Substitutions in an antibody Fv modelled against an anti-sigma factor antagonist

The target is a bacterial anti-sigma factor antagonist: MKFDTKKEKGFTVVSITGKMDALTTPEAESKLTGLIEAGERDLVVDLEGLDYISSAGLRGILATAKRLKAERGDIVFANLQGHVTEVFKISGFHSLFKIFDSVDAAVNELRRTE

The starting Fv, numbered sequentially along each chain, is: VH: EVQLVESGGGLVQPGGSLRLSCAASGFTDDFYFIHWVRQSPGKGLEWVARILVEIDWTRYADSVKGRFTISADTSKNTAYLQMNSLRAEDTAIYYCSRSSFIGLNILKYWGQGTLVTVSS VL: DIQMTQSPILLSASVGDRVTITCRASQDIGNLLAWYQQRTNGSPRLLIYSANDLYSGVPSRFSGSRSGTDFTLTISSLQPEDIADYYCQQYYQSPFTFGAGTKVEIK

Predicted complex (target, then binder):
């Protein structure tokens, strides 16, 4: 699993590449928590490089969303691919989170609702 | 054994208020939805509201927005539906239903229902 | 809102008959459809989720299928205990709308 961050129009964009499963999710959660503790409140998560997500990965996303809600922040997703798209649908995550076709679209939505 | 029990239904006049409770037992999940679904006499089922309990994320049907509030108290394993500004068309049997983690919007468990009658 | 058009409203059949209930969504909902059974004076009971996945404890004579936005609940051999109302529900997006219901009775 590869975890990268960048700034785009004032928002933190997180790219997660590889797999989010029981083995890799603790690292992703630790890094996301670190961003929140450093003051980040609105996260764009770019999943273009994510090939696989398990129930442990989905639970890690919910835990991150819970932390952000407590800080009045938000999390949105961009660039879901193949299997991950279907897992979000089956789990019901598509009805919980805003999901965009691009990072630009996601950032523009966050700016509009500030 | 898992169980959901609704309570708090009754007769109320239009414009009145009522609070329904949904007590849960036997569940171990840490992320789940509670839904309220109502069934009017002579009508089918109508979804009313949901809450993602651990995050306190809520959604409402347009017909109840601004009048109904769904909430939960995890220490009591109980969800609530506060119903204000009640109307005759709110008359229904109210069910609570609970999902599990692997299908957050799939209504797996249902209580027995509680009747709300809104009448002069 | 997504409209769920359910048919027939009333279905009369004999014990042992193959029974089919249909539900049409007003837009694409993928496989995010559930079927519920409600007996007289009872609460709804989940039968099928994800269009064709049988819920635990539901008899194997129940099955579901999908063709585009058309969904079907089938009872392969109707039993007396299957007298009930049946509802579809989409859970793709809120409000999570139900069909109007189908009453199944024995001739």

All structures and binding changes described here are computed predictions, not laboratory measurements.

Round 1 applies H:E54D and H:G103M, and binding is predicted to persist about unchanged. (H: and L: mark the binder's heavy and light chains; target residues have no prefix.) The shorter H:Asp54 keeps the salt bridge to Lys66. H:Met103 packs against Ile90, which the glycine only grazes, while H:Ile55 loses its packing on Lys69. The added side chain brings no evident net benefit, and the starting design remains the parent.

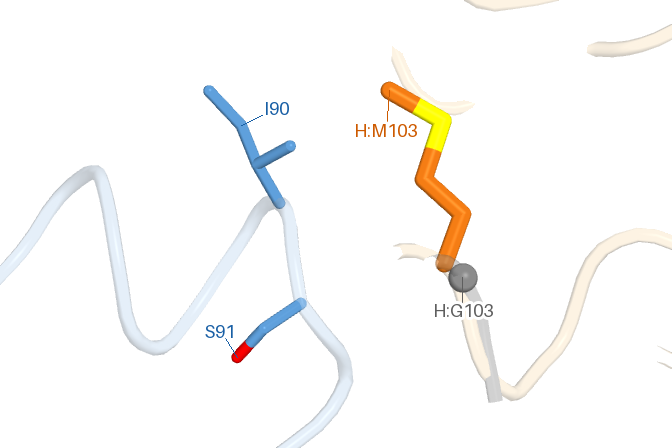
H:G103M is shown near Ile90 and Ser91, with the old side chain in gray, the new one in orange and target residues in blue. Each close-up shows one of several predicted models, with close polar atoms joined by dashes; the text follows the consensus of the predictions, so the two can differ.

For the H:F31D and H:W57D variant of round 2, predicted affinity declines. H:Phe31 lies against Arg59 and Leu62, whereas H:Asp31 forms a salt bridge to Arg59 as H:Asp30 loses its own. H:Trp57 covers Ala65, Lys69, Leu96 and Phe97, but H:Asp57 reaches only Leu96. H:Ile55 gains Ala65 and Leu96, and H:Arg59 bonds to the Ser95 backbone, while H:Arg50 releases Ser95. These rearrangements apparently fail to repay the losses, and the parent is kept.

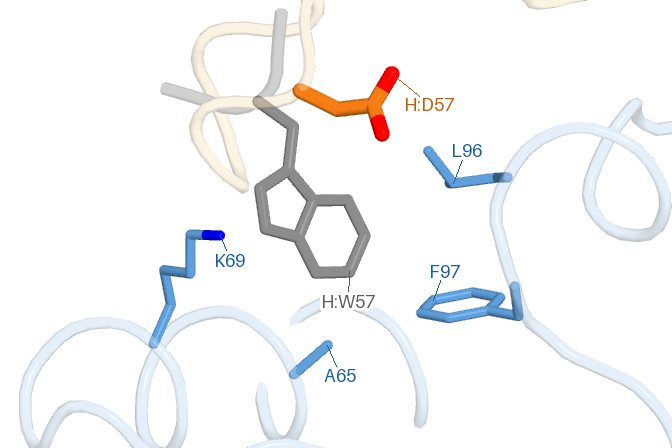
H:W57D is shown with Ala65, Lys69, Leu96 and Phe97.

In round 3 the binder is modified through H:F31Y, H:E54D and H:I102L, and its modelled affinity rises. H:Tyr31 preserves the aromatic packing on Arg59 and Leu62, and H:Asp54 preserves the bridge to Lys66. H:Leu102 rests against Ser55, where the isoleucine has no stable contact. H:Asp30 also gains packing on Arg59 and H:Phe101 on Phe93, although H:Ile55 loses it on Lys69. A closer fit with the same chemistry may explain the gain, but no single substitution can be credited. This variant becomes the parent.

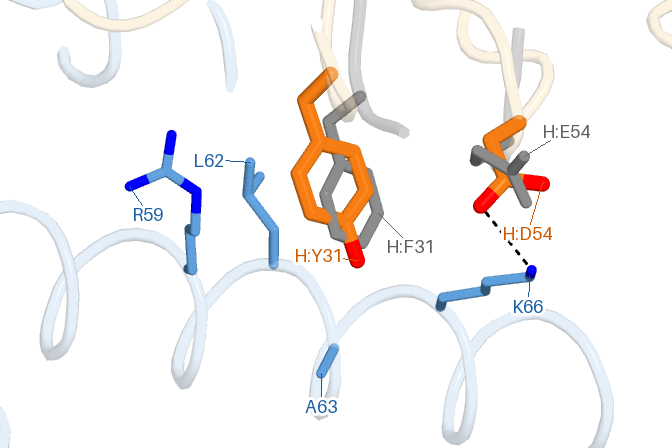
H:F31Y and H:E54D are shown with Arg59, Leu62, Ala63 and Lys66.

The H:R50L and L:Y92G variant of round 4 shows poorer predicted binding. Leucine cannot reproduce the hydrogen bonds from H:Arg50 to the Ser95 side chain and backbone. L:Gly92 retains neither the tyrosine's packing on His94 nor its backbone hydrogen bond there. Contacts with Lys69 and Phe93 are also lost elsewhere. A looser hold on His94 and Ser95 is a plausible cause, and neither substitution is kept.

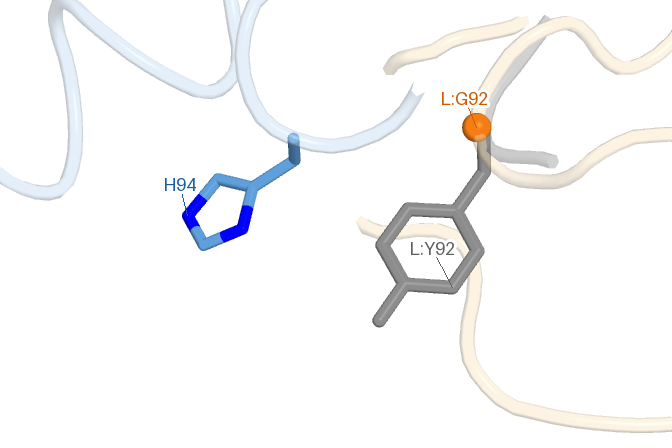
L:Y92G is shown beside His94.

When H:F33L and H:F101A are applied in round 5, binding is expected to weaken greatly. In the parent, H:Phe33 touches Leu96, and H:Phe101 in CDR-H3 sits among Ser55, Leu58, Arg59, Leu62 and Phe93. The variant cannot be placed reliably on the target, so its contacts are unknown, but alanine is probably too small to fill the site of the H:Phe101 ring. The parent stands.

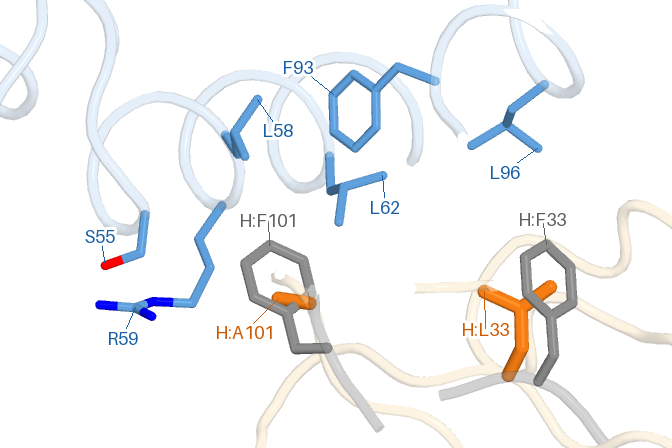
H:F101A and H:F33L are shown with Ser55, Leu58, Arg59, Leu62, Phe93 and Leu96.

For the H:D54W and H:W57Q variant of round 6, computed affinity declines sharply. H:Trp54 only brushes Lys66, and the salt bridge is gone. H:Gln57 exchanges the broad tryptophan packing for a hydrogen bond to the Leu96 backbone. H:Ile55 shifts from Leu62 to Lys69, and packing is lost between H:Asp30 and Arg59 and between H:Phe33 and Leu96. Both the missing charge and the reduced packing may contribute, and the variant is discarded.

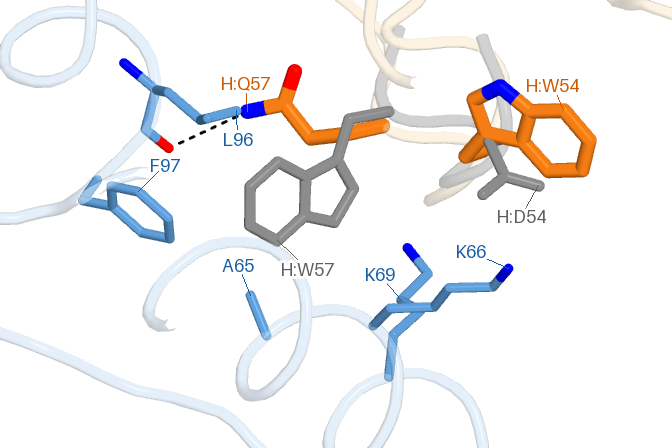
H:W57Q and H:D54W are shown with Ala65, Lys66, Lys69, Leu96 and Phe97.

Round 7 modifies the binder through H:Y31R and H:L52P, and its predicted affinity falls steeply. The parent's H:Tyr31 lies on Arg59 and Leu62, and H:Leu52 on Leu96. No trustworthy bound arrangement emerges for the variant. The new arginine could be repelled by the target's Arg59, and proline could distort CDR-H2, but both explanations are conjecture. The parent is retained.

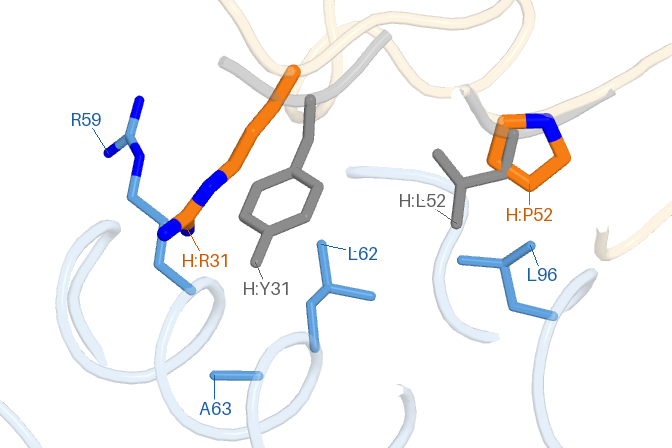
H:Y31R and H:L52P are laid onto the parent's pose, with Arg59, Leu62, Ala63 and Leu96.

The H:L52M and H:W57E variant of round 8 shows better predicted binding. H:Met52 keeps the contact with Leu96, which is also the only tryptophan partner that H:Glu57 retains. H:Ile55 moves from Leu62 onto Ala65 and Leu96, and H:Arg59 gains a hydrogen bond to the Ser95 backbone, while H:Asp30 and H:Tyr31 lose packing on the target's Arg59. Similar gains appear in round 2, but here H:Arg50 stays bonded to Ser95 and H:31 stays aromatic, which may account for the difference. The tryptophan is evidently replaceable in this setting, and both substitutions pass into the new parent.

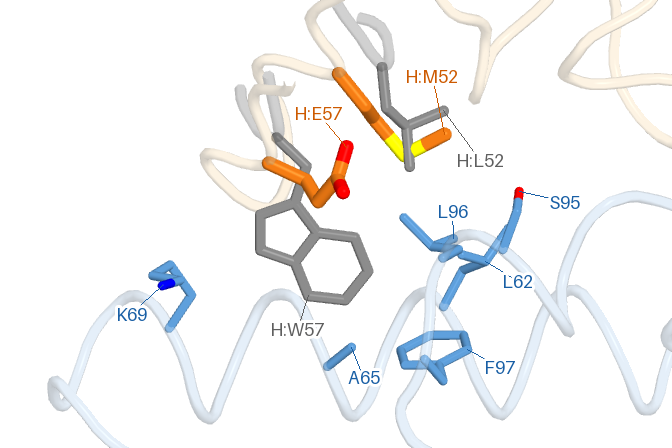
H:W57E and H:L52M are shown with Leu62, Ala65, Lys69, Ser95, Leu96 and Phe97.

When H:Y31M, H:F101W and H:L104D are applied in round 9, binding is predicted to weaken severely. In the parent, H:Tyr31 meets Leu62, H:Phe101 occupies its largely nonpolar site, and H:Leu104 packs against Gly92 and Phe93 while bonding backbone to backbone with Ser91. The variant's placement is too uncertain to give contacts. Tryptophan may crowd the phenylalanine site, and aspartate may be costly to bury near Phe93. None of the substitutions is carried forward.

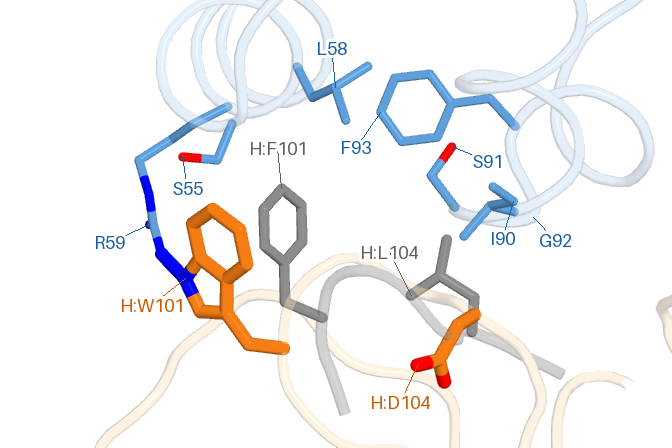
H:F101W and H:L104D are shown with Ser55, Leu58, Arg59, Ile90, Ser91, Gly92 and Phe93.

For the H:F33L and H:L104V variant of round 10, modelled affinity improves. H:Leu33 makes only slight contact with Leu96, and H:Met52 leaves that residue too. H:Val104 now packs on Leu96 instead of Phe93, keeping Gly92 and the backbone bond to Ser91, and H:Tyr31 regains Arg59. The smaller nonpolar pair may let the loops settle more favorably, and the variant becomes the parent. Its tolerance of H:F33L points to H:F101A as the likelier cause of the loss in round 5.

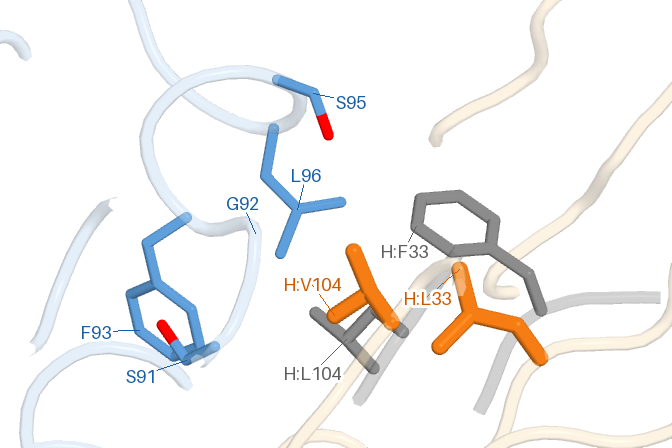
H:L104V and H:F33L are shown with Ser91, Gly92, Phe93, Ser95 and Leu96.

In round 11 the binder is modified through H:G103M, H:N105Q and L:Y92L, and its computed affinity holds roughly steady. H:Met103, like the glycine, only skims Ile90 and Ser91. H:Gln105 loses the asparagine's hydrogen bond to Ser95, while H:Met52 returns to Leu96. L:Leu92 keeps the bond to His94, which is made through the backbone and so need not depend on a tyrosine ring. The parent is unchanged.

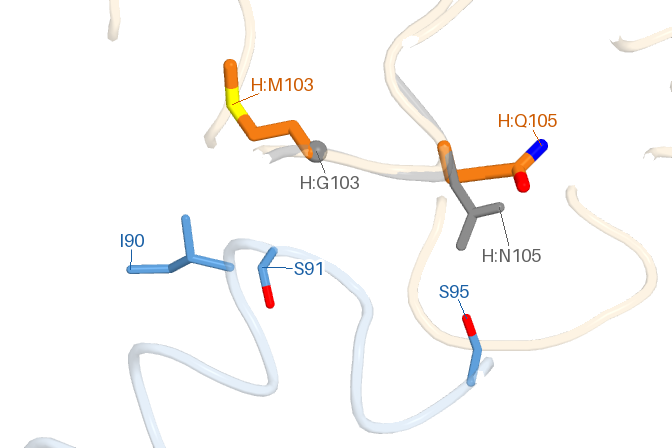
H:G103M and H:N105Q are shown with Ile90, Ser91 and Ser95.

The H:Y31T and H:D54S variant of round 12 shows much poorer predicted binding. H:Thr31 scarcely reaches Arg59, where the tyrosine covers both Arg59 and Leu62, and the neutral H:Ser54 cannot form a salt bridge with Lys66. Renewed packing of H:Met52 on Leu96 does not compensate. The ring, the charge or both probably help to hold this helical face, and the parent is kept.

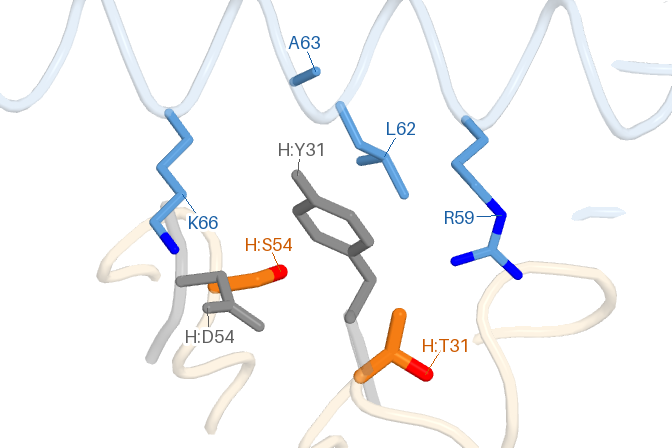
H:Y31T and H:D54S are shown with Arg59, Leu62, Ala63 and Lys66.

When H:F101A, L:Y92L and L:Q93D are applied in round 13, binding is expected to weaken greatly. H:Ala101 gives up the ring's packing on Leu58, Arg59, Leu62 and Phe93. L:Leu92 loses the bond to His94, and L:Asp93, replacing a glutamine with no stable contact, merely grazes His94 and Ser95. H:Tyr31 shifts from Arg59 to Lys66 and H:Leu102 from Ser55 to Arg59, suggesting a rearrangement around the vacated site. The variant is not adopted.

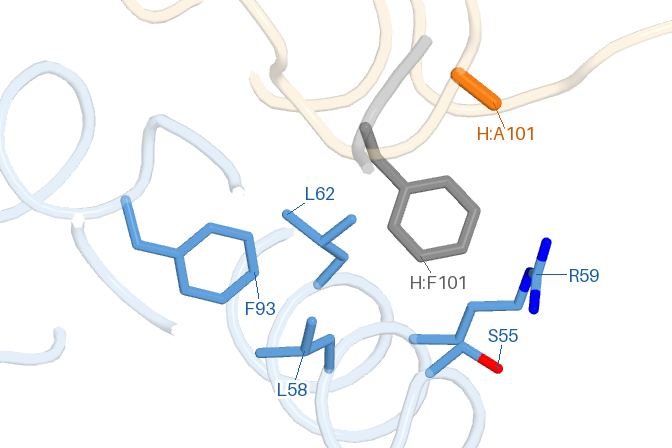
H:F101A is shown with Ser55, Leu58, Arg59, Leu62 and Phe93.

For the H:F101A and L:Y92L variant of round 14, predicted affinity again declines sharply, so the loss does not require L:Q93D. H:Ala101 makes only glancing contacts, L:Leu92 again lacks the His94 bond, and H:Asp30 loses its bridge to Arg59, despite new packing elsewhere on Lys66, Ile90 and Leu96. Because L:Y92L is tolerated in round 11, removal of the phenylalanine is the likelier cause, although it is never tested alone. The parent stays.

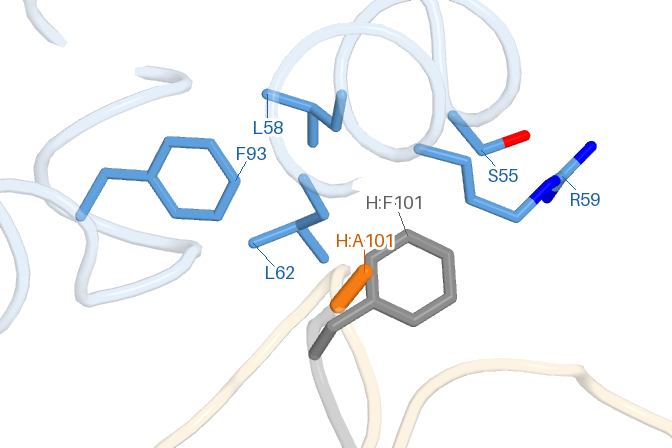
H:F101A is shown among Ser55, Leu58, Arg59, Leu62 and Phe93.

The best design is that of round 10, which is predicted to bind far better than the starting Fv. It carries H:F31Y, H:F33L, H:L52M, H:E54D, H:W57E, H:I102L and H:L104V, and its sequence is: VH: EVQLVESGGGLVQPGGSLRLSCAASGFTDDYYLIHWVRQSPGKGLEWVARIMVDIDETRYADSVKGRFTISADTSKNTAYLQMNSLRAEDTAIYYCSRSSFLGVNILKYWGQGTLVTVSS VL: DIQMTQSPILLSASVGDRVTITCRASQDIGNLLAWYQQRTNGSPRLLIYSANDLYSGVPSRFSGSRSGTDFTLTISSLQPEDIADYYCQQYYQSPFTFGAGTKVEIK

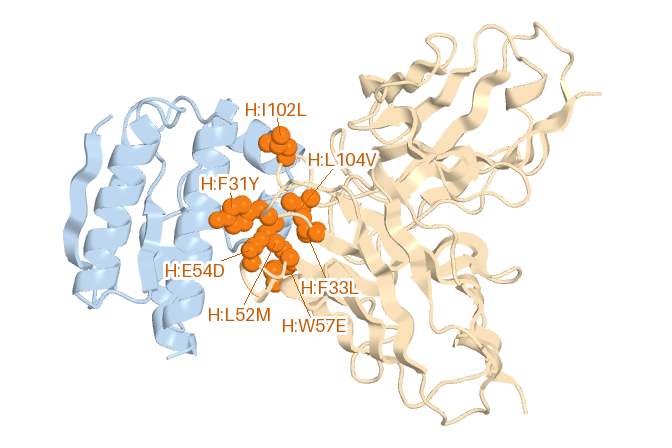
The final complex is shown with the target in pale blue, the binder in pale orange and side chains that differ from the start as orange spheres.

Against this target, the predictions favor a closely fitted nonpolar center bordered by complementary charges. Phenylalanine is preferred at H:101, against Leu58, Arg59, Leu62 and Phe93, along with an aromatic ring at H:31 over Arg59 and Leu62. Medium-sized nonpolar side chains suit H:33, H:52, H:55, H:102 and H:104, with the H:104 backbone bonded to Ser91. Acidic residues at H:30 and H:54 pair with Arg59 and Lys66, while H:Arg50 and H:Arg59 hold Ser95 and the L:92 backbone holds His94. H:57 accepts glutamate alongside H:Met52, and H:103 and H:105 appear more permissive.

The changes to avoid are inferred from combined substitutions. The predictions disfavor shrinking or enlarging H:Phe101, removing the ring at H:31 or the acid at H:54, placing aspartate at H:104 or proline at H:52, and stripping the H:50 and L:92 contacts together.